How an antibody Fv meets an acidic, strand-edged face of a bacterial protein

The target is a protein annotated as thymidylate synthase, from Amylibacter; the chain shown may be only one domain of it. The binder is an antibody Fv, a heavy and a light variable domain. Nothing described here has been made or assayed: the structures and the binding effects alike are computed.

Target sequence: MTIENKRFFRNQDILATTMDGEVVMMSVDDGTYFSLSSGVGALVWELLETPKSIGELVAAIQQDFEVTTKECESDVRDLLKSLQKQKLVEQEA

Starting design, heavy then light chain: VH: QVQLKESGPGLVAPSQSLSITCTVSGFSLTGDPVNWIRQPPGKGLEWLGMIWSKGDTFYNSALKSRLSITKDNSKSQVFLKMNSLQTDDTARYYCARTAYKRLFAPAIEYWGQGTLVTVSA VL: DIQMTQTTSSLSASLGDRVTISCRASHDIGKSLNWYQQKPDGTLKLLIYYAKYLASGVPSRFSGSGSGTDYSLTISNLEQEDVATYFCQQSLIYPLTFGGGTKLEIK

Predicted starting complex, target first:
Amino acid sequence: MTIENKRFFRNQDILATTMDGEVVMMSVDDGTYFSLSSGVGALVWELLETPKSIGELVAAIQQDFEVTTKECESDVRDLLKSLQKQKLVEQEA
Amino acid sequence: QVQLKESGPGLVAPSQSLSITCTVSGFSLTGDPVNWIRQPPGKGLEWLGMIWSKGDTFYNSALKSRLSITKDNSKSQVFLKMNSLQTDDTARYYCARTAYKRLFAPAIEYWGQGTLVTVSA
Amino acid sequence: DIQMTQTTSSLSASLGDRVTISCRASHDIGKSLNWYQQKPDGTLKLLIYYAKYLASGVPSRFSGSGSGTDYSLTISNLEQEDVATYFCQQSLIYPLTFGGGTKLEIK
């Protein structure tokens, strides 16, 4: 029942480009622009090209960044929740 | 030390154009983006737009038709141009550098002192 | 656009007090929330990034919290130098937007 057992993937209808370590994403539906503007946020977006669990995302982030598992898991959960509400990321059924 | 300093005209007549120069030091414009923000007297902050290191720009949609942000990397200068000024464009204008932090959020970490521009007949 | 609301426009407190400044986003911003301090002379300084992390050189009496749409800045052990206006700002959706500011005064 926890969110870390489910897989997430990026919405394939989102146009995205990288600028200065920032991923700028545009919603096709209304032309809204979104930013993932840290190395970790950009890494998360890249990893979600294919479905990933929270555990997989945390493990990948920790290979490139010094961060505790607990801190990283919390931040990834909050980011995914926000991106899902903005329809940038979807959850597998 | 990262520093940004705005230099502007001080007083401008309505319907004229505003030009402000942001001179930077302690970082390269080829590596870091610069934002423009303004604050009318007694009011809050309004983000005007930005220029990324490669020269791409994004403007606040409310002002997009009047704004142009450009830069000269070799002079370490970023330029704000705003056309068709009105008295409600009176504000302190800031340039500021985005910092990309280790975690998820961009932040506007380094600010210029701001320059006051008064639009008056 | 994301609207950022600071319902308290000014706040008076005494030296040594603990104060909390609130900020609400119209949409879930996933902790993509920064806090800035503007001194009376107009100079601006980043205090908090990503809702909770202290910017370089910021005293530990400042702290940030929140998630989703509701955020707060707390200043413990208030000092005279903390007289300033405090702005929240979201960085998830362009255009970047600021709250209206909360002016803190010492009574």

Binder residues carry the prefix H: or L:, and residues without a prefix belong to the target. Numbering runs sequentially along each chain, so it does not follow antibody numbering schemes.

In the starting model, the heavy chain covers one end of the site. H:Trp52 packs against Met19 and Asp20 and hydrogen-bonds to Glu22, H:Ser53 bonds to Asp20 through both backbone and side chain, and H:Tyr100 lies over Asp20, Glu22 and Ser37. The third heavy loop continues towards Val40 and Leu79. The light chain pairs backbone to backbone with the strand at Tyr33 and Ser35, through L:Tyr94 and L:Leu92, while L:Lys31 and L:Lys52 form salt bridges with Asp78 and Asp75. The face is thus a greasy strand flanked by acidic patches.

The first trial is H:p.Phe104Ser. The phenylalanine, in the third heavy loop, packs on Val40, Asp75, Val76 and Leu79. Grafting the swap onto the working design is predicted to leave its grip on the target about unchanged, so the working design stays as it was. The serine's backbone hydrogen-bonds to Ser37, while H:Pro106 shifts from Ser37 to Glu22 and L:Tyr50 and L:Tyr53 lose their packing on Asp75 and Glu71. The ring's packing seems to count for little here.

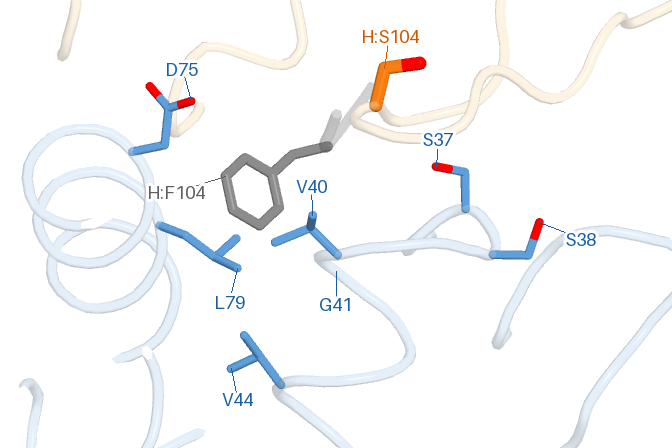
Close-up of H:p.Phe104Ser, with the old side chain gray, the new one orange and target residues blue, including Ser37, Val40, Asp75 and Leu79. In every panel, a dashed line is a polar contact in that particular model; the text goes by what most predictions agree on, which may be fewer bonds.

The next trial is H:p.Tyr100Arg. The tyrosine packs on Asp20, Glu22 and Ser37 and hydrogen-bonds to Glu22. Introduced into the binder, the swap gives a predicted affinity that is roughly conserved, and it is not carried forward. The arginine makes only slight contact with Ser38. Its charge might be expected to suit the acidic neighbours, yet no salt bridge appears, and the contacts do not explain why so much lost packing costs so little.

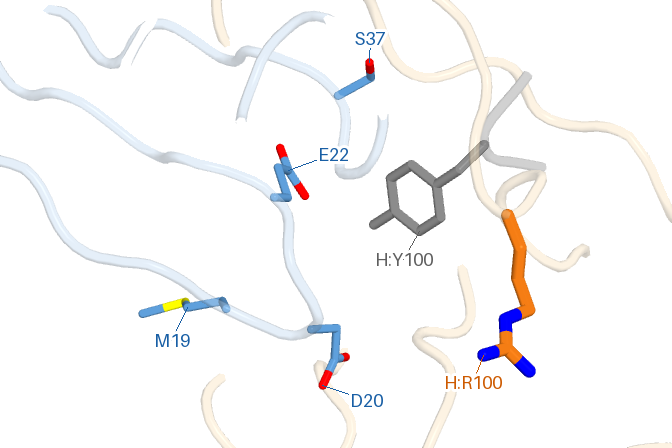
Close-up of H:p.Tyr100Arg beside Met19, Asp20, Glu22 and Ser37.

The third trial is H:p.Pro106Lys, where the proline packs on Ser37. Flag on this swap: predicted affinity gain, a plain one, and the lysine joins the working design. It forms a salt bridge with Glu22 and a hydrogen bond to Ser35. Nearby, H:Tyr100 reaches Gly21, H:Arg102 forms a salt bridge with Glu71, and H:Phe104 packs on Val44. The likely reason is charge: a positive side chain now meets the negative Glu22.

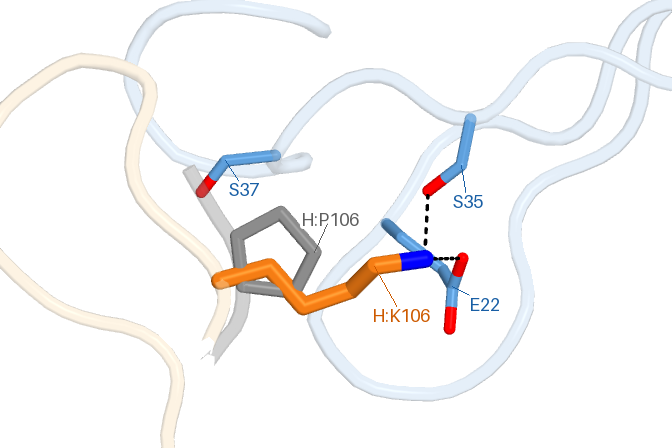
Close-up of H:p.Pro106Lys beside Glu22, Ser35 and Ser37.

The fourth trial is L:p.Ser32Tyr, in the first light loop, where the serine has no steady contact with the target. My guess, from the model, is that the swap leaves binding about unchanged; the working design stands. The tyrosine packs on Leu36 and Leu79, but H:Lys106 now only packs on Glu22, without its salt bridge, and H:Phe104 leaves Val44. The new aromatic packing may simply be offset by the lost charge pairing.

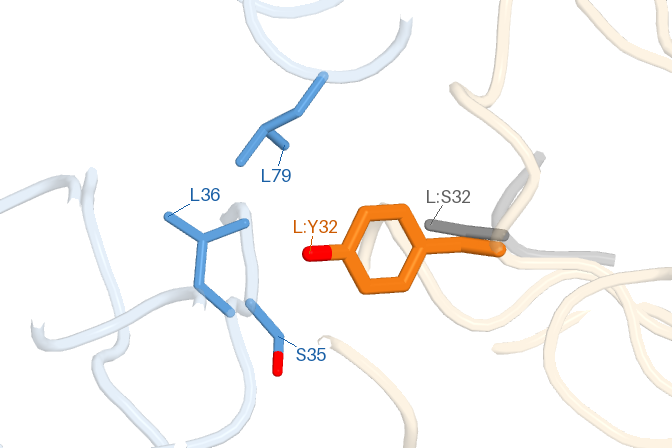
Close-up of L:p.Ser32Tyr beside Ser35, Leu36 and Leu79.

The fifth trial combines H:p.Trp52His + L:p.Ile93Ser + L:p.Tyr94Asn. H:Trp52 packs on Met19, Asp20 and Glu22 and hydrogen-bonds to Glu22. L:Ile93 packs on Thr32 and Phe34. L:Tyr94 hydrogen-bonds to Glu22, pairs backbone to backbone with Tyr33, and packs on Tyr33 and Ser35. In this variant, the binder's predicted hold on the target is much weaker, and the swaps are dropped. The histidine keeps Asp20 and Glu22 but loses Met19 and the hydrogen bond; the serine bonds to the backbone of Tyr33 and still packs on Phe34; the asparagine keeps only the backbone pairing. H:Pro33 and H:Tyr100 also leave Asp20. Smaller, more polar side chains probably cover the greasy surface less well, but the trial cannot apportion the loss.

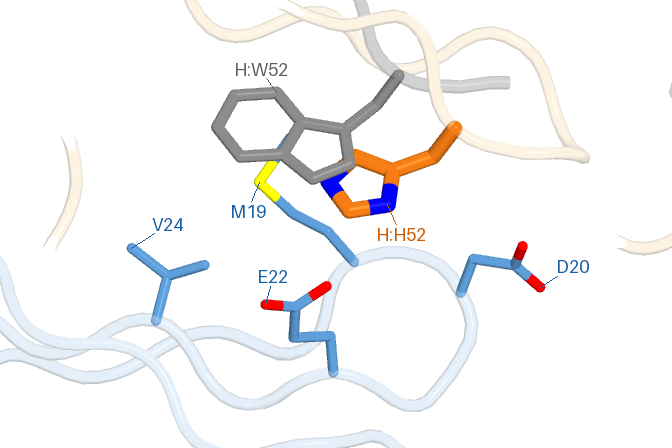
Close-up of H:p.Trp52His beside Met19, Asp20, Glu22 and Val24.

The sixth trial is L:p.Tyr53Ile. The tyrosine hydrogen-bonds to Glu71 and Asp75 and packs on Glu71. Grafting the swap onto the working design is predicted to leave its grip about unchanged, and the tyrosine is retained. The isoleucine has no steady contact, and L:Lys52 loses its salt bridge with Asp75. H:Tyr100 gains Ser37 but leaves Gly21, and H:Pro33 leaves Asp20. These losses would suggest a penalty, so the contacts do not account for the level result.

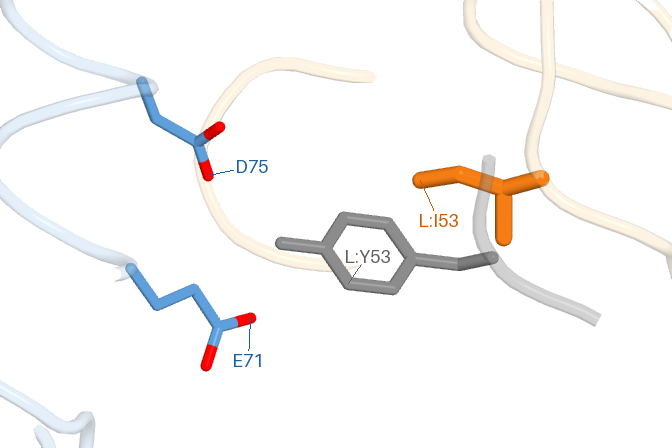
Close-up of L:p.Tyr53Ile beside Glu71 and Asp75.

The seventh trial is H:p.Ala105Gly, a change of one methyl group at a residue that only grazes Ser37. Introduced into the binder, it gives a predicted affinity that is greatly improved, and the glycine is carried forward. Its backbone hydrogen-bonds to Ser37. H:Leu103 pairs backbone to backbone with Val40 and packs on Phe65, and L:Lys52 forms a salt bridge with Glu71. In exchange, H:Arg102 loses its salt bridge with Glu71, and H:Phe104 leaves Val44 and Val76. Glycine is small and flexible, which may let the loop settle closer to the target.

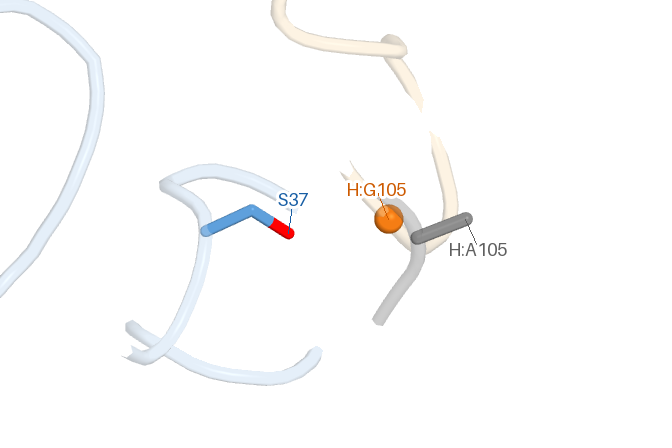
Close-up of H:p.Ala105Gly beside Ser37.

The eighth trial is L:p.Leu92Asp, in the third light loop, where the leucine's steady contact is a backbone pairing with Ser35. Flag on this swap: a predicted no-op for affinity, or close to it, so the leucine stays. The aspartate keeps the pairing and adds a hydrogen bond to Gln86, while the backbone of L:Asp28 loses its bond to Ser82. One polar contact may be traded for another.

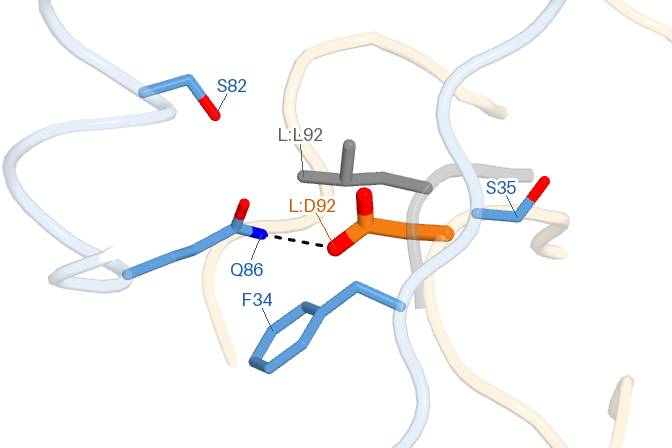
Close-up of L:p.Leu92Asp beside Phe34, Ser35, Ser82 and Gln86.

The ninth trial combines H:p.Arg102Tyr + L:p.Tyr53Asn + L:p.Ser91Arg. All three old residues touch the target lightly: H:Arg102 near Gly39, Val40, Asp64 and Phe65, L:Tyr53 near Glu71 and Asp75, and L:Ser91 near Ser35. My guess, from the model, is that the set weakens binding severely; none of it is kept. H:Tyr102 grazes Gly39 and Phe65, and L:Asn53 has no steady contact. L:Arg91 gains a salt bridge with Glu22, hydrogen bonds to Ser35 and Ser37, and packing on Ser37. Yet H:Trp52 leaves Glu22 for Val24, and H:Tyr100 loses Gly21 and its hydrogen bond to Glu22. The bulky arginine may displace established partners of Glu22, though the three swaps cannot be separated.

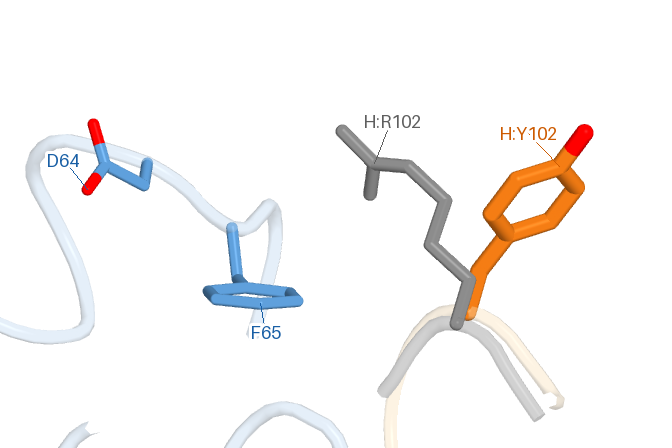
Close-up of H:p.Arg102Tyr beside Asp64 and Phe65.

The tenth trial is H:p.Arg102Ile alone, replacing the same lightly touching arginine. In this variant, the binder's hold on the target is predicted to be weaker, and the arginine remains. The isoleucine only grazes Gly39, and H:Tyr100 leaves Gly21. Losing a positive charge close to Asp64 is a plausible cause.

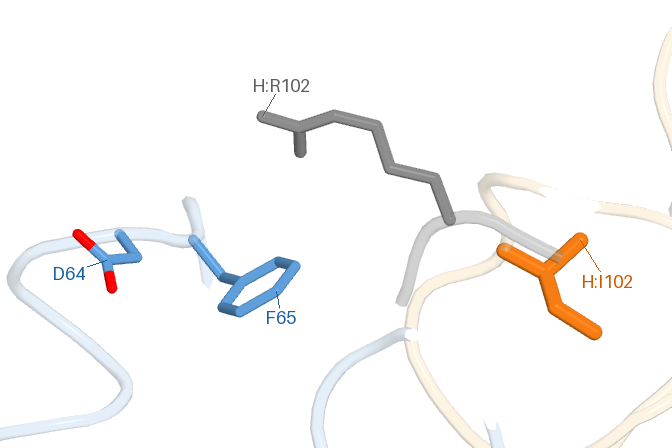
Close-up of H:p.Arg102Ile beside Asp64 and Phe65.

The eleventh trial combines H:p.Asp32Glu + H:p.Ser53Lys + H:p.Phe104Gln. H:Asp32 grazes Asp20, H:Ser53 hydrogen-bonds to Asp20 through backbone and side chain, and H:Phe104 packs on Val40 and Asp75. Grafting the set onto the working design is predicted to loosen its grip badly, and it is discarded. The glutamate has no steady contact. The lysine keeps the backbone bond and packs on Asp20, but forms no salt bridge; the glutamine packs only on Val40. H:Pro33 also leaves Asp20. Loss of the serine side chain's hydrogen bond may contribute, but no single swap can be blamed.

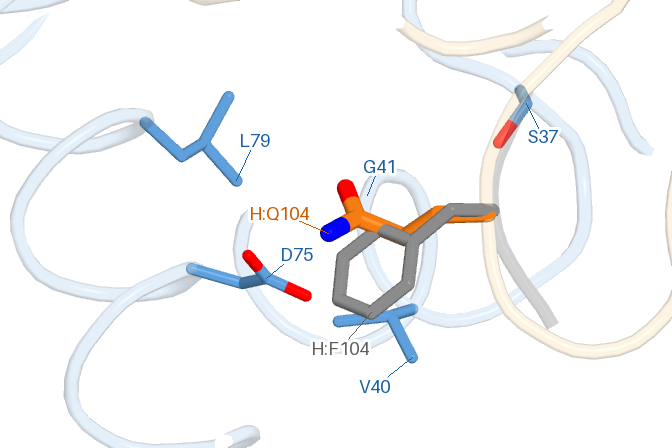
Close-up of H:p.Phe104Gln beside Ser37, Val40, Gly41, Asp75 and Leu79.

The twelfth trial is L:p.Leu92Phe, at the residue whose backbone pairs with Ser35. Introduced into the binder, the swap gives a predicted affinity that is improved, and the phenylalanine enters the working design. It keeps the backbone pairing and packs on Phe34, Leu83 and Gln86, although the backbone of L:Asp28 loses its bond to Ser82. A large aromatic side chain probably suits this largely greasy patch.

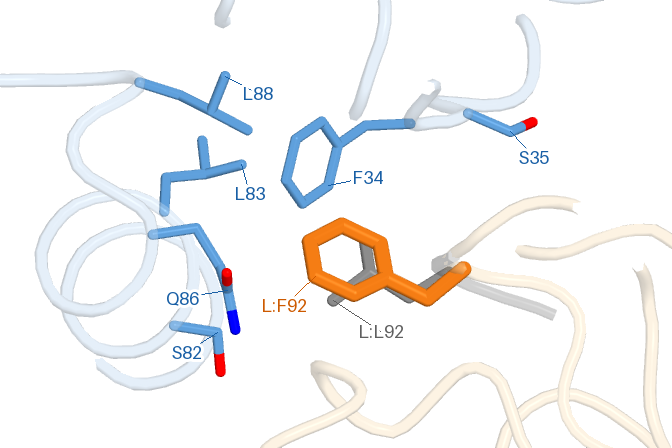
Close-up of L:p.Leu92Phe beside Phe34, Ser35, Ser82, Leu83, Gln86 and Leu88.

The thirteenth trial is H:p.Phe104Ser, now in the altered loop, where the phenylalanine packs on Val40 and Asp75. Flag on this swap: a predicted near no-op for affinity, and the working design is unaltered. The serine only grazes Ser37, Ser38 and Val40, while H:Leu103 takes up packing on Val40. That neighbour may cover part of what the ring gives up.

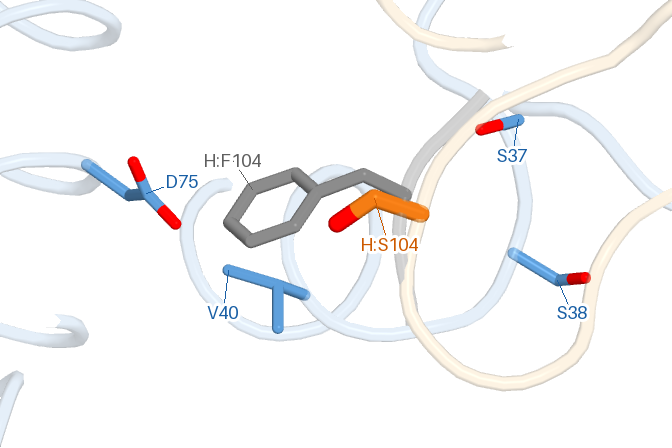
Close-up of H:p.Phe104Ser beside Ser37, Ser38, Val40 and Asp75.

The fourteenth trial combines H:p.Ser53Glu + H:p.Asp56Asn + L:p.Tyr94Ala. H:Ser53 makes its two kinds of bond to Asp20, and H:Asp56 packs on Met19. L:Tyr94 hydrogen-bonds to Glu22, pairs with the backbone of Tyr33, and packs on Tyr33 and Ser35. My guess, from the model, is that the set weakens binding severely, and it goes no further. The modelled placement is too uncertain for new contacts to be read. Setting a glutamate near Asp20 would bring like charges together, one possible cause among the three swaps.

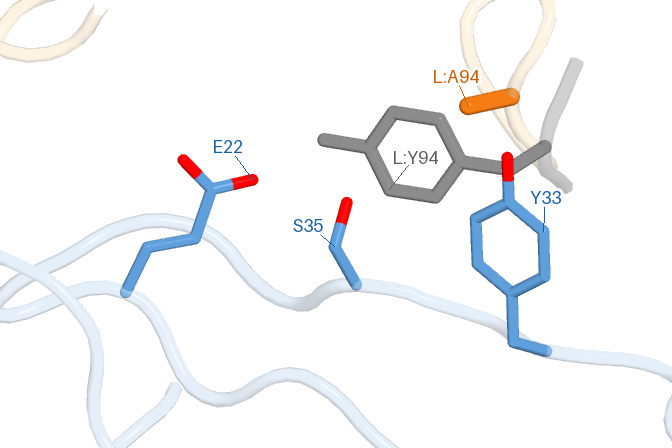
Close-up of L:p.Tyr94Ala beside Glu22, Tyr33 and Ser35.

The fifteenth trial combines H:p.Asp32Leu + H:p.Phe58Gln + L:p.Phe92Leu. H:Asp32 grazes Asp20, H:Phe58 packs on Tyr33, and L:Phe92 packs on Phe34, Leu83 and Gln86 besides pairing with Ser35. In this variant, the binder's predicted hold on the target is weaker, and the working design stands. H:Leu32 still grazes Asp20 and H:Gln58 still packs on Tyr33, but L:Leu92 keeps only the backbone pairing. H:Leu103 gains Val40, and the backbone of L:Asp28 bonds to Ser82. The lost aromatic packing at L:92 is the clearest deficit, though not an isolated one.

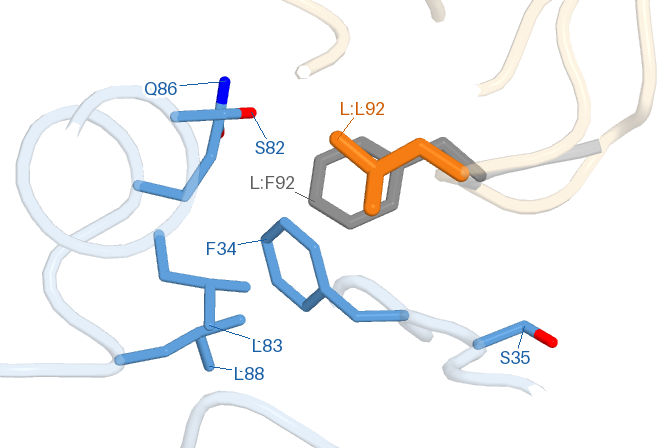
Close-up of L:p.Phe92Leu beside Phe34, Ser35, Ser82, Leu83, Gln86 and Leu88.

The sixteenth trial combines H:p.Phe104Ser + L:p.Gly30Ala + L:p.Ser91Val. H:Phe104 packs on Val40 and Asp75, L:Gly30 grazes Ser82, and L:Ser91 grazes Ser35. Grafting the set onto the working design is predicted to improve its grip on the target, and all three swaps are carried forward. H:Ser104 grazes Ser38 and Val40, L:Ala30 grazes Leu79 and Ser82, and L:Val91 still grazes Ser35. H:Leu103 packs on Val40, but H:Gly105 loses its backbone bond to Ser37. The contacts do not explain the gain. Since the serine alone is twice predicted neutral, the light-chain swaps, or the combination, probably matter.

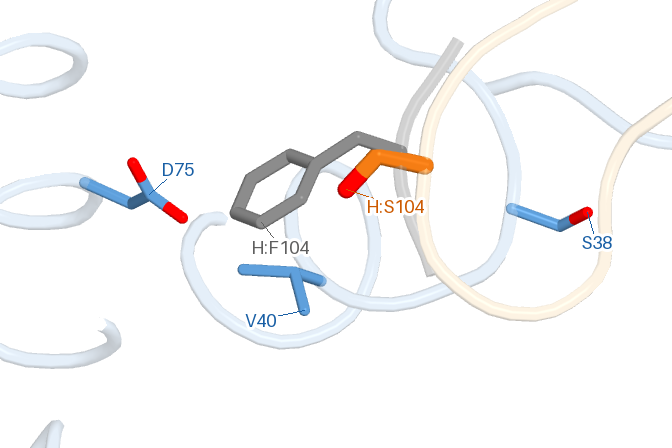
Close-up of H:p.Phe104Ser beside Ser38, Val40 and Asp75.

The seventeenth trial is L:p.Phe92Leu alone, removing the ring that packs on Phe34, Leu83 and Gln86. Introduced into the binder, the swap gives a predicted affinity that is compromised, and the phenylalanine stays. The leucine keeps the backbone pairing with Ser35 but not the packing. L:Asp28 exchanges its side-chain contacts with Ser82 and Lys85 for a backbone bond to Ser82, while L:Lys31 and L:Tyr53 gain hydrogen bonds to Ser74 and Glu71. These additions apparently do not replace the aromatic surface.

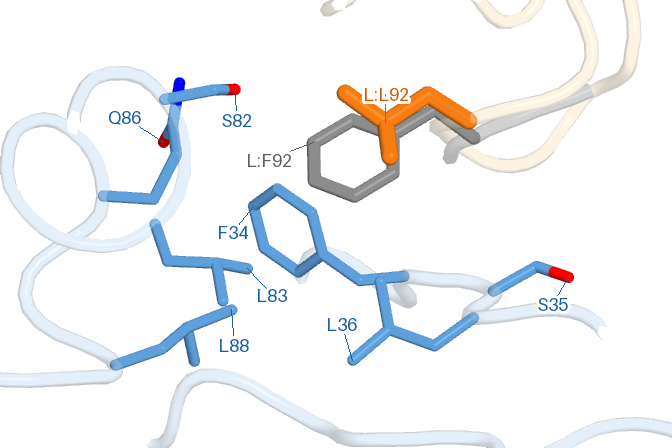
Close-up of L:p.Phe92Leu beside Phe34, Ser35, Leu36, Ser82, Leu83, Gln86 and Leu88.

The eighteenth trial is H:p.Lys106His, at the lysine that forms a salt bridge with Glu22 and a hydrogen bond to Ser35. Flag on this swap: predicted affinity loss, a plain one, so the lysine is kept. The histidine hydrogen-bonds to Glu22 and Ser35, packs on Glu22 and Ser37, and bonds to Ser37 through its backbone. H:Gly105 also pairs with the backbone of Ser37, L:Tyr50 packs on Ser38, and L:Phe92 reaches Leu36. However, H:Leu103 loses both its backbone pairing and its packing at Val40, and H:Tyr100 leaves Gly21. Histidine is usually mostly uncharged near neutral pH, so a weaker attraction to Glu22 is a likely factor.

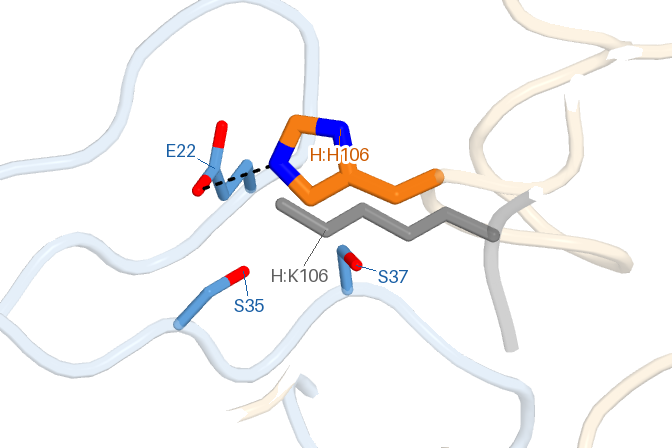
Close-up of H:p.Lys106His beside Glu22, Ser35 and Ser37.

That was the last trial, and the best design is the one reached in the sixteenth. It differs from the start by H:p.Phe104Ser + H:p.Ala105Gly + H:p.Pro106Lys + L:p.Gly30Ala + L:p.Ser91Val + L:p.Leu92Phe, and is predicted to bind far better than the start.

Final design, heavy then light chain: VH: QVQLKESGPGLVAPSQSLSITCTVSGFSLTGDPVNWIRQPPGKGLEWLGMIWSKGDTFYNSALKSRLSITKDNSKSQVFLKMNSLQTDDTARYYCARTAYKRLSGKAIEYWGQGTLVTVSA VL: DIQMTQTTSSLSASLGDRVTISCRASHDIAKSLNWYQQKPDGTLKLLIYYAKYLASGVPSRFSGSGSGTDYSLTISNLEQEDVATYFCQQVFIYPLTFGGGTKLEIK

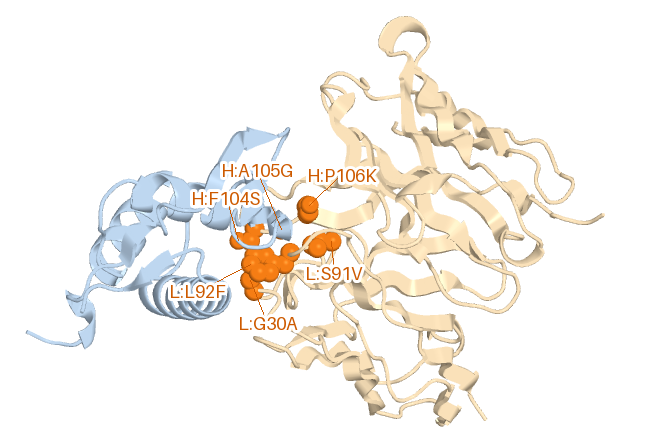
The whole final complex, with the target pale blue, the binder pale orange, and the side chains that differ from the start shown as orange spheres.

What does this target want from a binder? The predictions favor a positive side chain facing Glu22 from H:106, where lysine is preferred to both proline and histidine. They favor a large aromatic at L:92, over Phe34, Leu83 and Gln86: leucine is weaker there, and aspartate does no better than leucine. They favor glycine at H:105, where even alanine's methyl group is costly, and arginine at H:102, where isoleucine loses ground.

Other positions are more forgiving. H:104 accepts serine in place of phenylalanine, L:53 accepts isoleucine, and L:32 gains nothing from tyrosine; arginine at H:100 is level with tyrosine, though tested only in the starting design. H:Trp52, H:Ser53 and L:Tyr94 hold many contacts around Asp20, Glu22 and Tyr33, and sets that replace them fare much worse. They are prudent to keep, although none was tested alone. L:Lys31 and L:Lys52 face Glu71, Asp75 and Asp78 with fitting charge, but were never varied.

The things to avoid are shrinking the aromatic at L:92, giving up the positive charge at H:106 or H:102, and, more tentatively, placing acidic side chains against Asp20 or a bulky arginine at L:91, where it may compete for Glu22.